# Substitutions in an antibody Fv against an NAD(P)-dependent oxidoreductase

The starting design was an Fv modelled against a sequence from the NAD(P)-dependent oxidoreductase of Corynebacterium frankenforstense.

Target: MKFAVIGANGKAGSRIAAEATSRGHDVTAVTTIADALAGTDARLIVVGCAGSLFIDEAHSTMLAETPDFPEAFLPVARGQIRQLETLRGREDVRWTFISPAADFRADGERTGSYVQAGEEFTTDAEGVSAISYADYAVGLVDEAEAEGDAAHVNERITLVVQCAPSSCTRRGPACRTGPSRRSCSRRGRPPGAAARNRG

Starting design: VH: QVQLVQSGSELKKPGASVKVSCKASGYTFTHYDIHWVRQAPGQGLEWMGWIRPGDGLTTYADDFKGRFVFSLDTSVSTAYLQISSLKAEDTAVYYCARSSIGFGTFHYWGQGTLVTVSS VL: DIVMTQSPLSLPVTPGEPASISCKSSQSLYSDSYNASALAWYLQKPGQSPQLLIYWASLRASGVPDRFSGSGSGTDFTLKISRVEAEDVGVYYCKQDRPSFAFGQGTKLEIK

Co-folded model of the target and the binder:
Amino acid sequence: MKFAVIGANGKAGSRIAAEATSRGHDVTAVTTIADALAGTDARLIVVGCAGSLFIDEAHSTMLAETPDFPEAFLPVARGQIRQLETLRGREDVRWTFISPAADFRADGERTGSYVQAGEEFTTDAEGVSAISYADYAVGLVDEAEAEGDAAHVNERITLVVQCAPSSCTRRGPACRTGPSRRSCSRRGRPPGAAARNRG
Amino acid sequence: QVQLVQSGSELKKPGASVKVSCKASGYTFTHYDIHWVRQAPGQGLEWMGWIRPGDGLTTYADDFKGRFVFSLDTSVSTAYLQISSLKAEDTAVYYCARSSIGFGTFHYWGQGTLVTVSS
Amino acid sequence: DIVMTQSPLSLPVTPGEPASISCKSSQSLYSDSYNASALAWYLQKPGQSPQLLIYWASLRASGVPDRFSGSGSGTDFTLKISRVEAEDVGVYYCKQDRPSFAFGQGTKLEIK
């Protein structure tokens, strides 16, 4: 199985990536790698951002477009939005854009547990949007290994930890009861939408 | 202009109930979270929990599970805090505040509602 | 739960002098997504509701004078006022902006 990952840099690489993104170099890198993979069966996985997630069912407003989104964070968020827009125009490469939760934690535990959802800002049953790097990596590798209809080829997805880190047990009955109406039927158009999608 | 306008002060006896309102204007009500914050006389700020108007999801801080209930009327862009079985120690100013979905910073606050519980 | 500890709790100052308030969290508030820490500062002037001064540790809210600045990362944060004015009196609160949210105890700034 062949795949390439964009955005898997460490903290030093993240600072260089942030500067390059603010100058628009992020689109060039995505286009160059997409061109190299075009027409092959290799997967292209892009580490996205929460800023590109829609906050409404009409998909009219992204998180980065809300008035309270800090101006200092806009250059990176806009760069990743441009990456996503570039990829949406490509059908000749097998891409997947994976947005982490709003709170992406480098030093969080690996639990092996996450909720996968689509285009919309997603939280656990207590309204918390968080994921560790370790759990994000689990979800990324699971997606890269997915085959057939289980793969989210040419789609954007998001990953969120199932429960708030400090008190997920016994406090999220709605999450554990998982009444399909709340999560599945609301976004039931795409196959494989996570049952906990609430957007 | 974003505004959060709260209902007026309340004087209640122990055992009664009170319902404080927070009417929002100047923004799309369902795109932001509403938080409730308590300040007892002479004390600091205490986060009580939040409600998300977009889907009705609520979260309460541990000390506020039980007698404190958050609710909404989205048709009039209003959030409510109801306190049942009032105790003297519930005497406080109650604030509503708004944050962006996904972030926890309180950019806008209501003016506060004084609830006094006295025999 | 994340515990927020402020010092000092009382801060008498002379107008025109600088002031500095410390806030410490029991856990890191750093977010790699934003390369910034989720820490806010609020001022509650006498008889008023709180108002946002600083968020993400160092970003000034709209309309806040540039004599206010925030610094720090991870667990240790500082609010500085370069020259205190009479209108700056009130209680200053730090708040960690992660669920579940928590305020510091407050620092009362008074004119000597």

Heavy (H:) and light (L:) chain residues are numbered sequentially along each chain; target residues have no prefix. Every structure and binding change here was computed, not measured.

CDR-H3 lay against I55, L63, D68, F69 and F121, and CDR-H2 against A125 to G127. The light chain covered P70, A72 and F73 and reached D103, V128 and Y133.

## H:G102->P/H:H107->F

H:G102 grazed A102 and F121, and H:H107 rested on D68. Checked in silico, the mutant looked like a downgrade. The proline pressed on L63, A102 and F121, while H:F103 left L63 and F69. The phenylalanine kept the D68 contact, so a stiffened loop was the likelier problem.

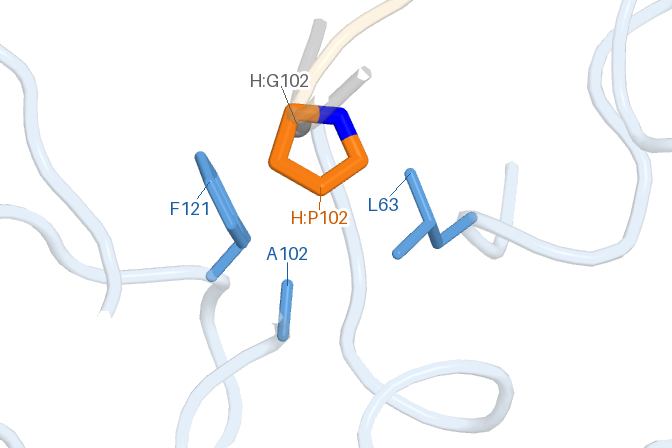
H:G102->P beside L63, A102 and F121, with the old side chain gray, the new one orange and target residues blue. In every panel, a dashed line is a polar contact in that particular model; the text counts only contacts that most of the models share.

## H:R98->W/H:F103->K

H:R98 formed a salt bridge with D68, and H:F103 lay against L63 and F69. Predicted binding matched the parent's. The tryptophan met P67 and the lysine took over the salt bridge, which may have offset the losses.

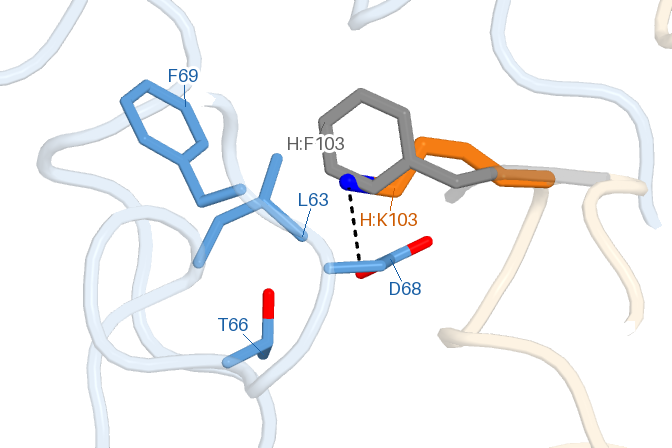
H:F103->K with L63, T66, D68 and F69.

## H:Y108->P/L:R98->L

H:Y108 brushed D68, while L:R98 paired with D103 near the like-charged R105. With these substitutions, the Fv was expected to bind just as strongly. Neither new residue held a contact. Relief from R105 repulsion, or new CDR-H3 packing around D68 and P70, may have compensated.

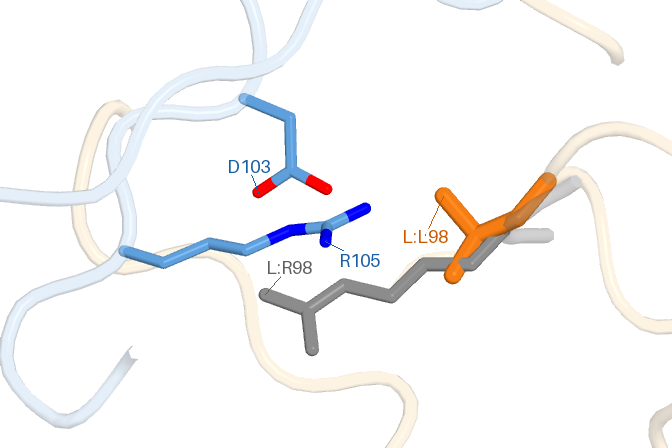
L:R98->L with D103 and R105.

## H:G54->D/H:G104->H

Neither glycine had a stable contact. The mutant was likely a better binder by prediction, and it became the parent. The aspartate formed a salt bridge with R186, the histidine grazed G127, and H:I101 reached L63 as the pose shifted. The new charge pair plausibly helped, though neither substitution was tried alone.

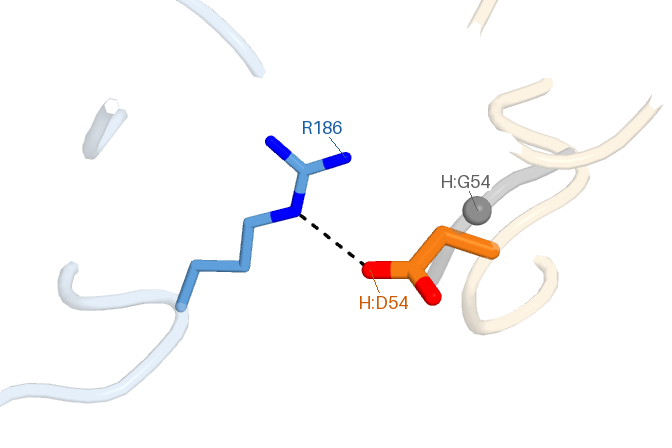
H:G54->D with R186.

## H:L57->Q/L:R98->K

H:L57 lay along A125 and E126, and L:R98 still paired with D103. In silico, this was a step down. The glutamine hydrogen-bonded to the A125 backbone but lost E126, and the shorter lysine only skimmed D103. One new hydrogen bond apparently did not cover those losses.

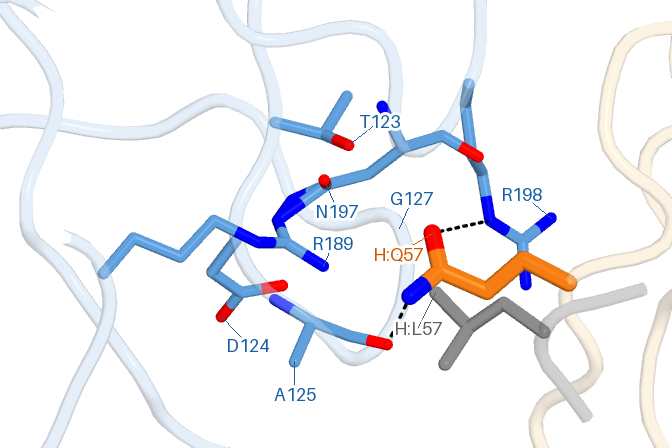
H:L57->Q near T123, D124, A125 and G127.

## H:W50->Q/L:Y34->S

H:W50 covered G127 and hydrogen-bonded to the E126 backbone; L:Y34 touched F73 and hydrogen-bonded to the A102 backbone. The mutant was modelled to bind more loosely. The glutamine lost contact, and the serine kept only F73. Removing two broad aromatic surfaces probably thinned the packing.

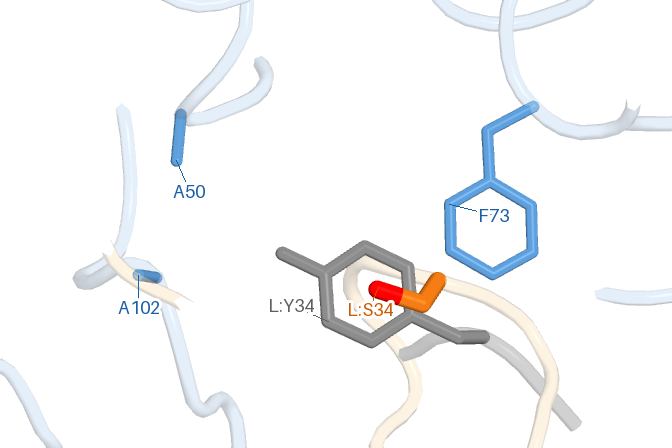
L:Y34->S with A50, F73 and A102.

## H:R52->K/H:T59->V

H:R52 hydrogen-bonded to T123, and H:T59 brushed E126. Binding was expected to stay about as strong. The lysine settled on G127 and the valine on E126, apparently an even trade of a hydrogen bond for packing.

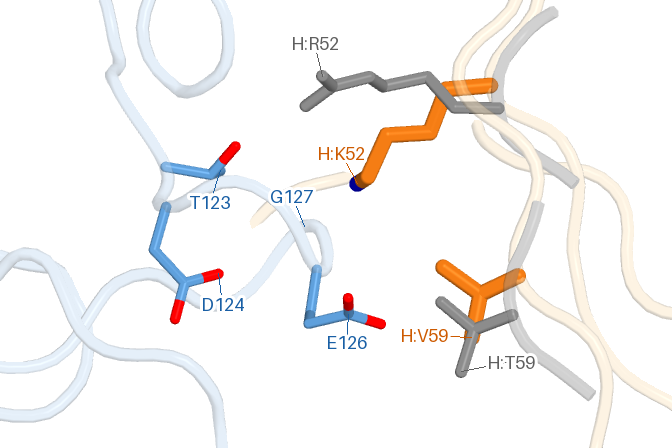
H:R52->K/H:T59->V with T123, D124, E126 and G127.

## L:D32->E/L:R98->P

L:D32 touched K11 and A106, and L:R98 bridged to D103. The prediction was a poorer binder than the parent. The glutamate exchanged K11 for Y133, the proline hardly reached D103, and L:P99 lost V128. Consecutive prolines may have distorted CDR-L3.

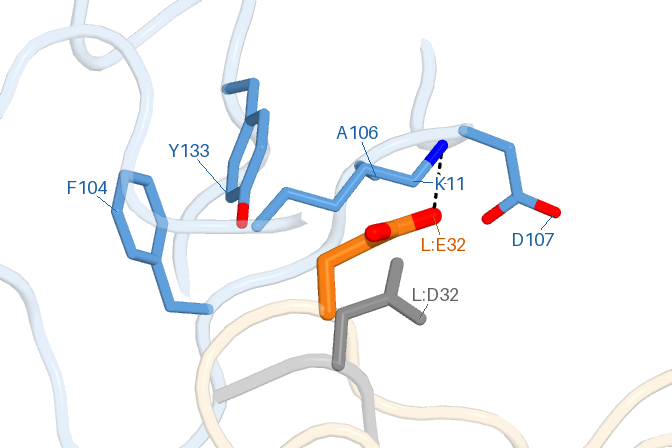
L:D32->E with K11, F104, A106, D107 and Y133.

## H:H31->Y/L:N35->D

H:H31 rested on I55, and L:N35 grazed S14. Checked computationally, this looked like an upgrade, and it became the parent. The tyrosine spanned I55 and D56, and the aspartate lay against K11. L:S31 and L:S33 gained hydrogen bonds to D103 and the A102 backbone. A larger ring and an acid beside a lysine could both have contributed.

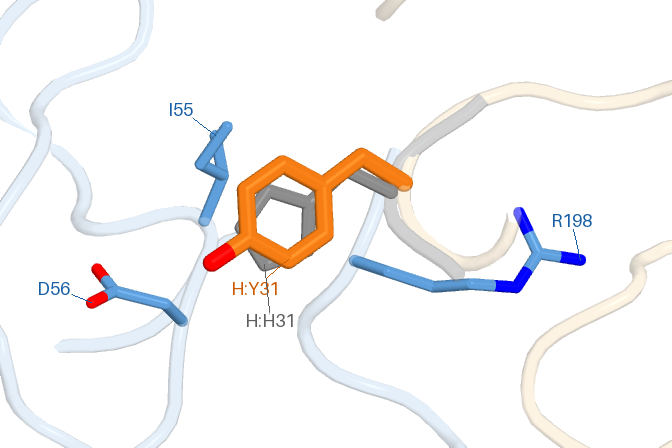
H:H31->Y with I55, D56 and R198.

## H:P53->S/H:G102->K

H:P53 had no lasting contact, and H:G102 still skimmed A102 and F121. Predicted binding was far looser. The serine stayed clear of the target, while the lysine pushed against L63, F69 and A102, and H:F103 lost A102 and D103. A long, charged side chain probably fitted this nonpolar patch badly.

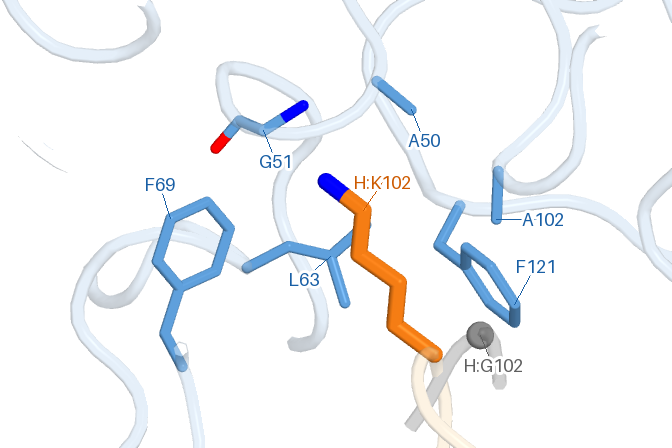
H:G102->K among A50, G51, L63, F69, A102 and F121.

## H:H107->F/L:S31->I

H:H107 leaned on D68, and L:S31 hydrogen-bonded to D103. The mutant was expected to bind as strongly as the parent. The phenylalanine kept D68, and the isoleucine only brushed D103 and F104. New backbone hydrogen bonds, from H:R52 to R187 and L:Y34 to A102, may have replaced those lost.

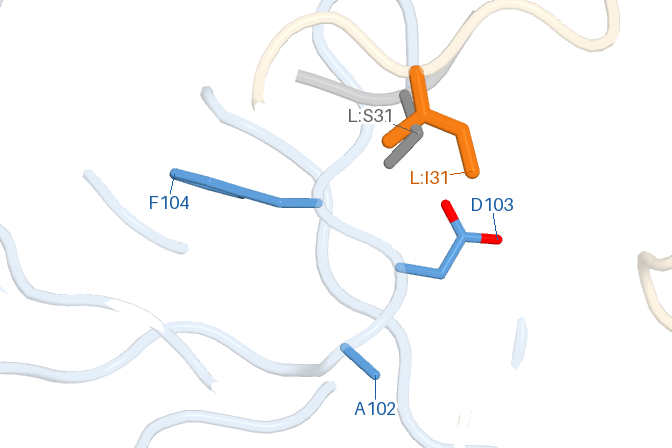
L:S31->I with A102, D103 and F104.

## H:D54->F/H:G102->L

In this parent H:D54 sat against A195, and H:G102 lightly touched A102 and F121. The prediction was a much poorer binder. The phenylalanine found no contact, and the leucine met L63, F69 and A102 while H:F103 lost A102. All three mutants replacing H:G102 fared worse, suggesting a need for glycine's size or flexibility, though each carried a second substitution.

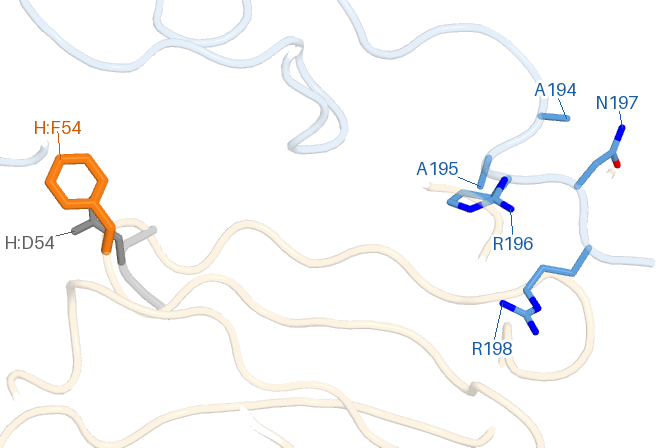
H:D54->F with A194, A195, R196, N197 and R198.

## H:S100->L/L:S28->G

H:S100 touched D68, and L:S28 made no stable contact. In silico, this looked like a wash. The glycine stayed out of contact, and the leucine reached L63, T66, D68 and F69. However, H:I101 lost L63 and H:F103 lost A102 and D103, so packing seemed merely redistributed.

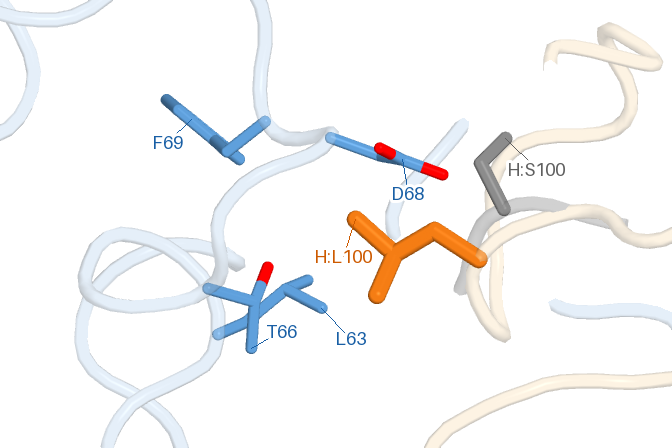
H:S100->L with L63, T66, D68 and F69.

## H:S99->A/H:H107->F

H:S99 grazed D68, and H:H107 rested on it. Modelled binding was much like the parent's. The alanine lost the faint contact, the phenylalanine kept D68, and the pose held. Either ring seemed adequate at H:107.

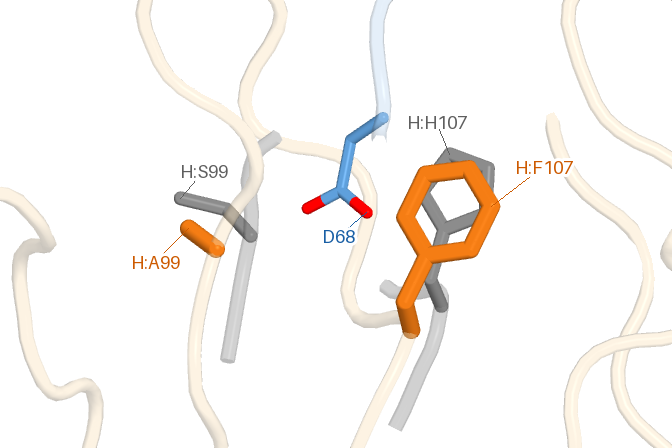
H:S99->A/H:H107->F with D68.

## H:D33->H/L:S33->A

H:D33 had no steady partner, while L:S33 hydrogen-bonded to the backbones of A102 and F104. The mutant was expected to bind less strongly. The histidine brushed G127; the alanine touched F104 and made a backbone hydrogen bond to Y133. Losing the hydroxyl may have hurt, as may the loss of heavy-chain contacts with L63, D68 and E126.

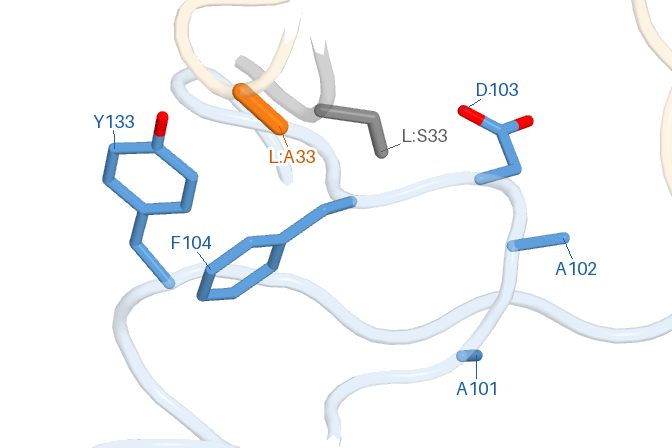
L:S33->A with A101, A102, D103, F104 and Y133.

## The final design and what the target wants

The best design carried H:H31->Y/H:G54->D/H:G104->H/L:N35->D. It was predicted to bind far better than the start, with moderate confidence in the modelled interface.

Final design: VH: QVQLVQSGSELKKPGASVKVSCKASGYTFTYYDIHWVRQAPGQGLEWMGWIRPDDGLTTYADDFKGRFVFSLDTSVSTAYLQISSLKAEDTAVYYCARSSIGFHTFHYWGQGTLVTVSS VL: DIVMTQSPLSLPVTPGEPASISCKSSQSLYSDSYDASALAWYLQKPGQSPQLLIYWASLRASGVPDRFSGSGSGTDFTLKISRVEAEDVGVYYCKQDRPSFAFGQGTKLEIK

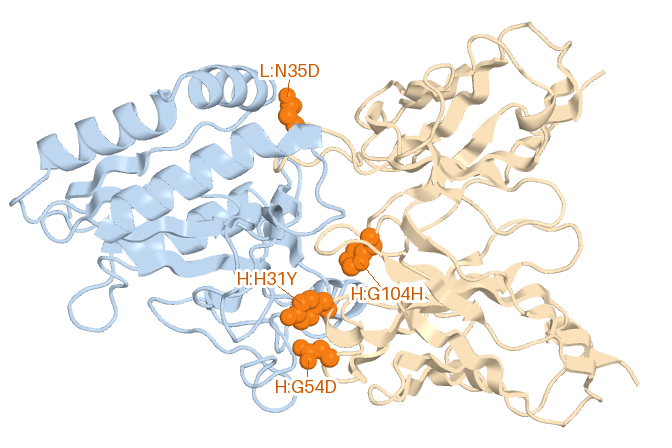
The final complex, target pale blue and binder pale orange, with side chains changed from the start as orange spheres.

The predictions favored aromatic or aliphatic cover for the target's nonpolar surfaces: H:Y31 and H:I101 at I55, H:W50 and H:L57 along A125 to G127, and L:Y34 with CDR-L2 around F73. They also favored polar partners, namely a cation facing D68, L:S33 along the A102 to F104 backbone, L:D35 beside K11, and H:D54 near the arginine-rich C-terminal region, although its R186 salt bridge did not persist.

They disfavored replacing H:G102, swapping H:W50 and L:Y34 for smaller polar residues, and pairs containing lysine or proline at L:98. Pairs with leucine at L:98 or H:100, or phenylalanine at H:107 with H:G102 intact, were tolerated without gain. Because every substitution came in a pair, these preferences for single positions remain inferences.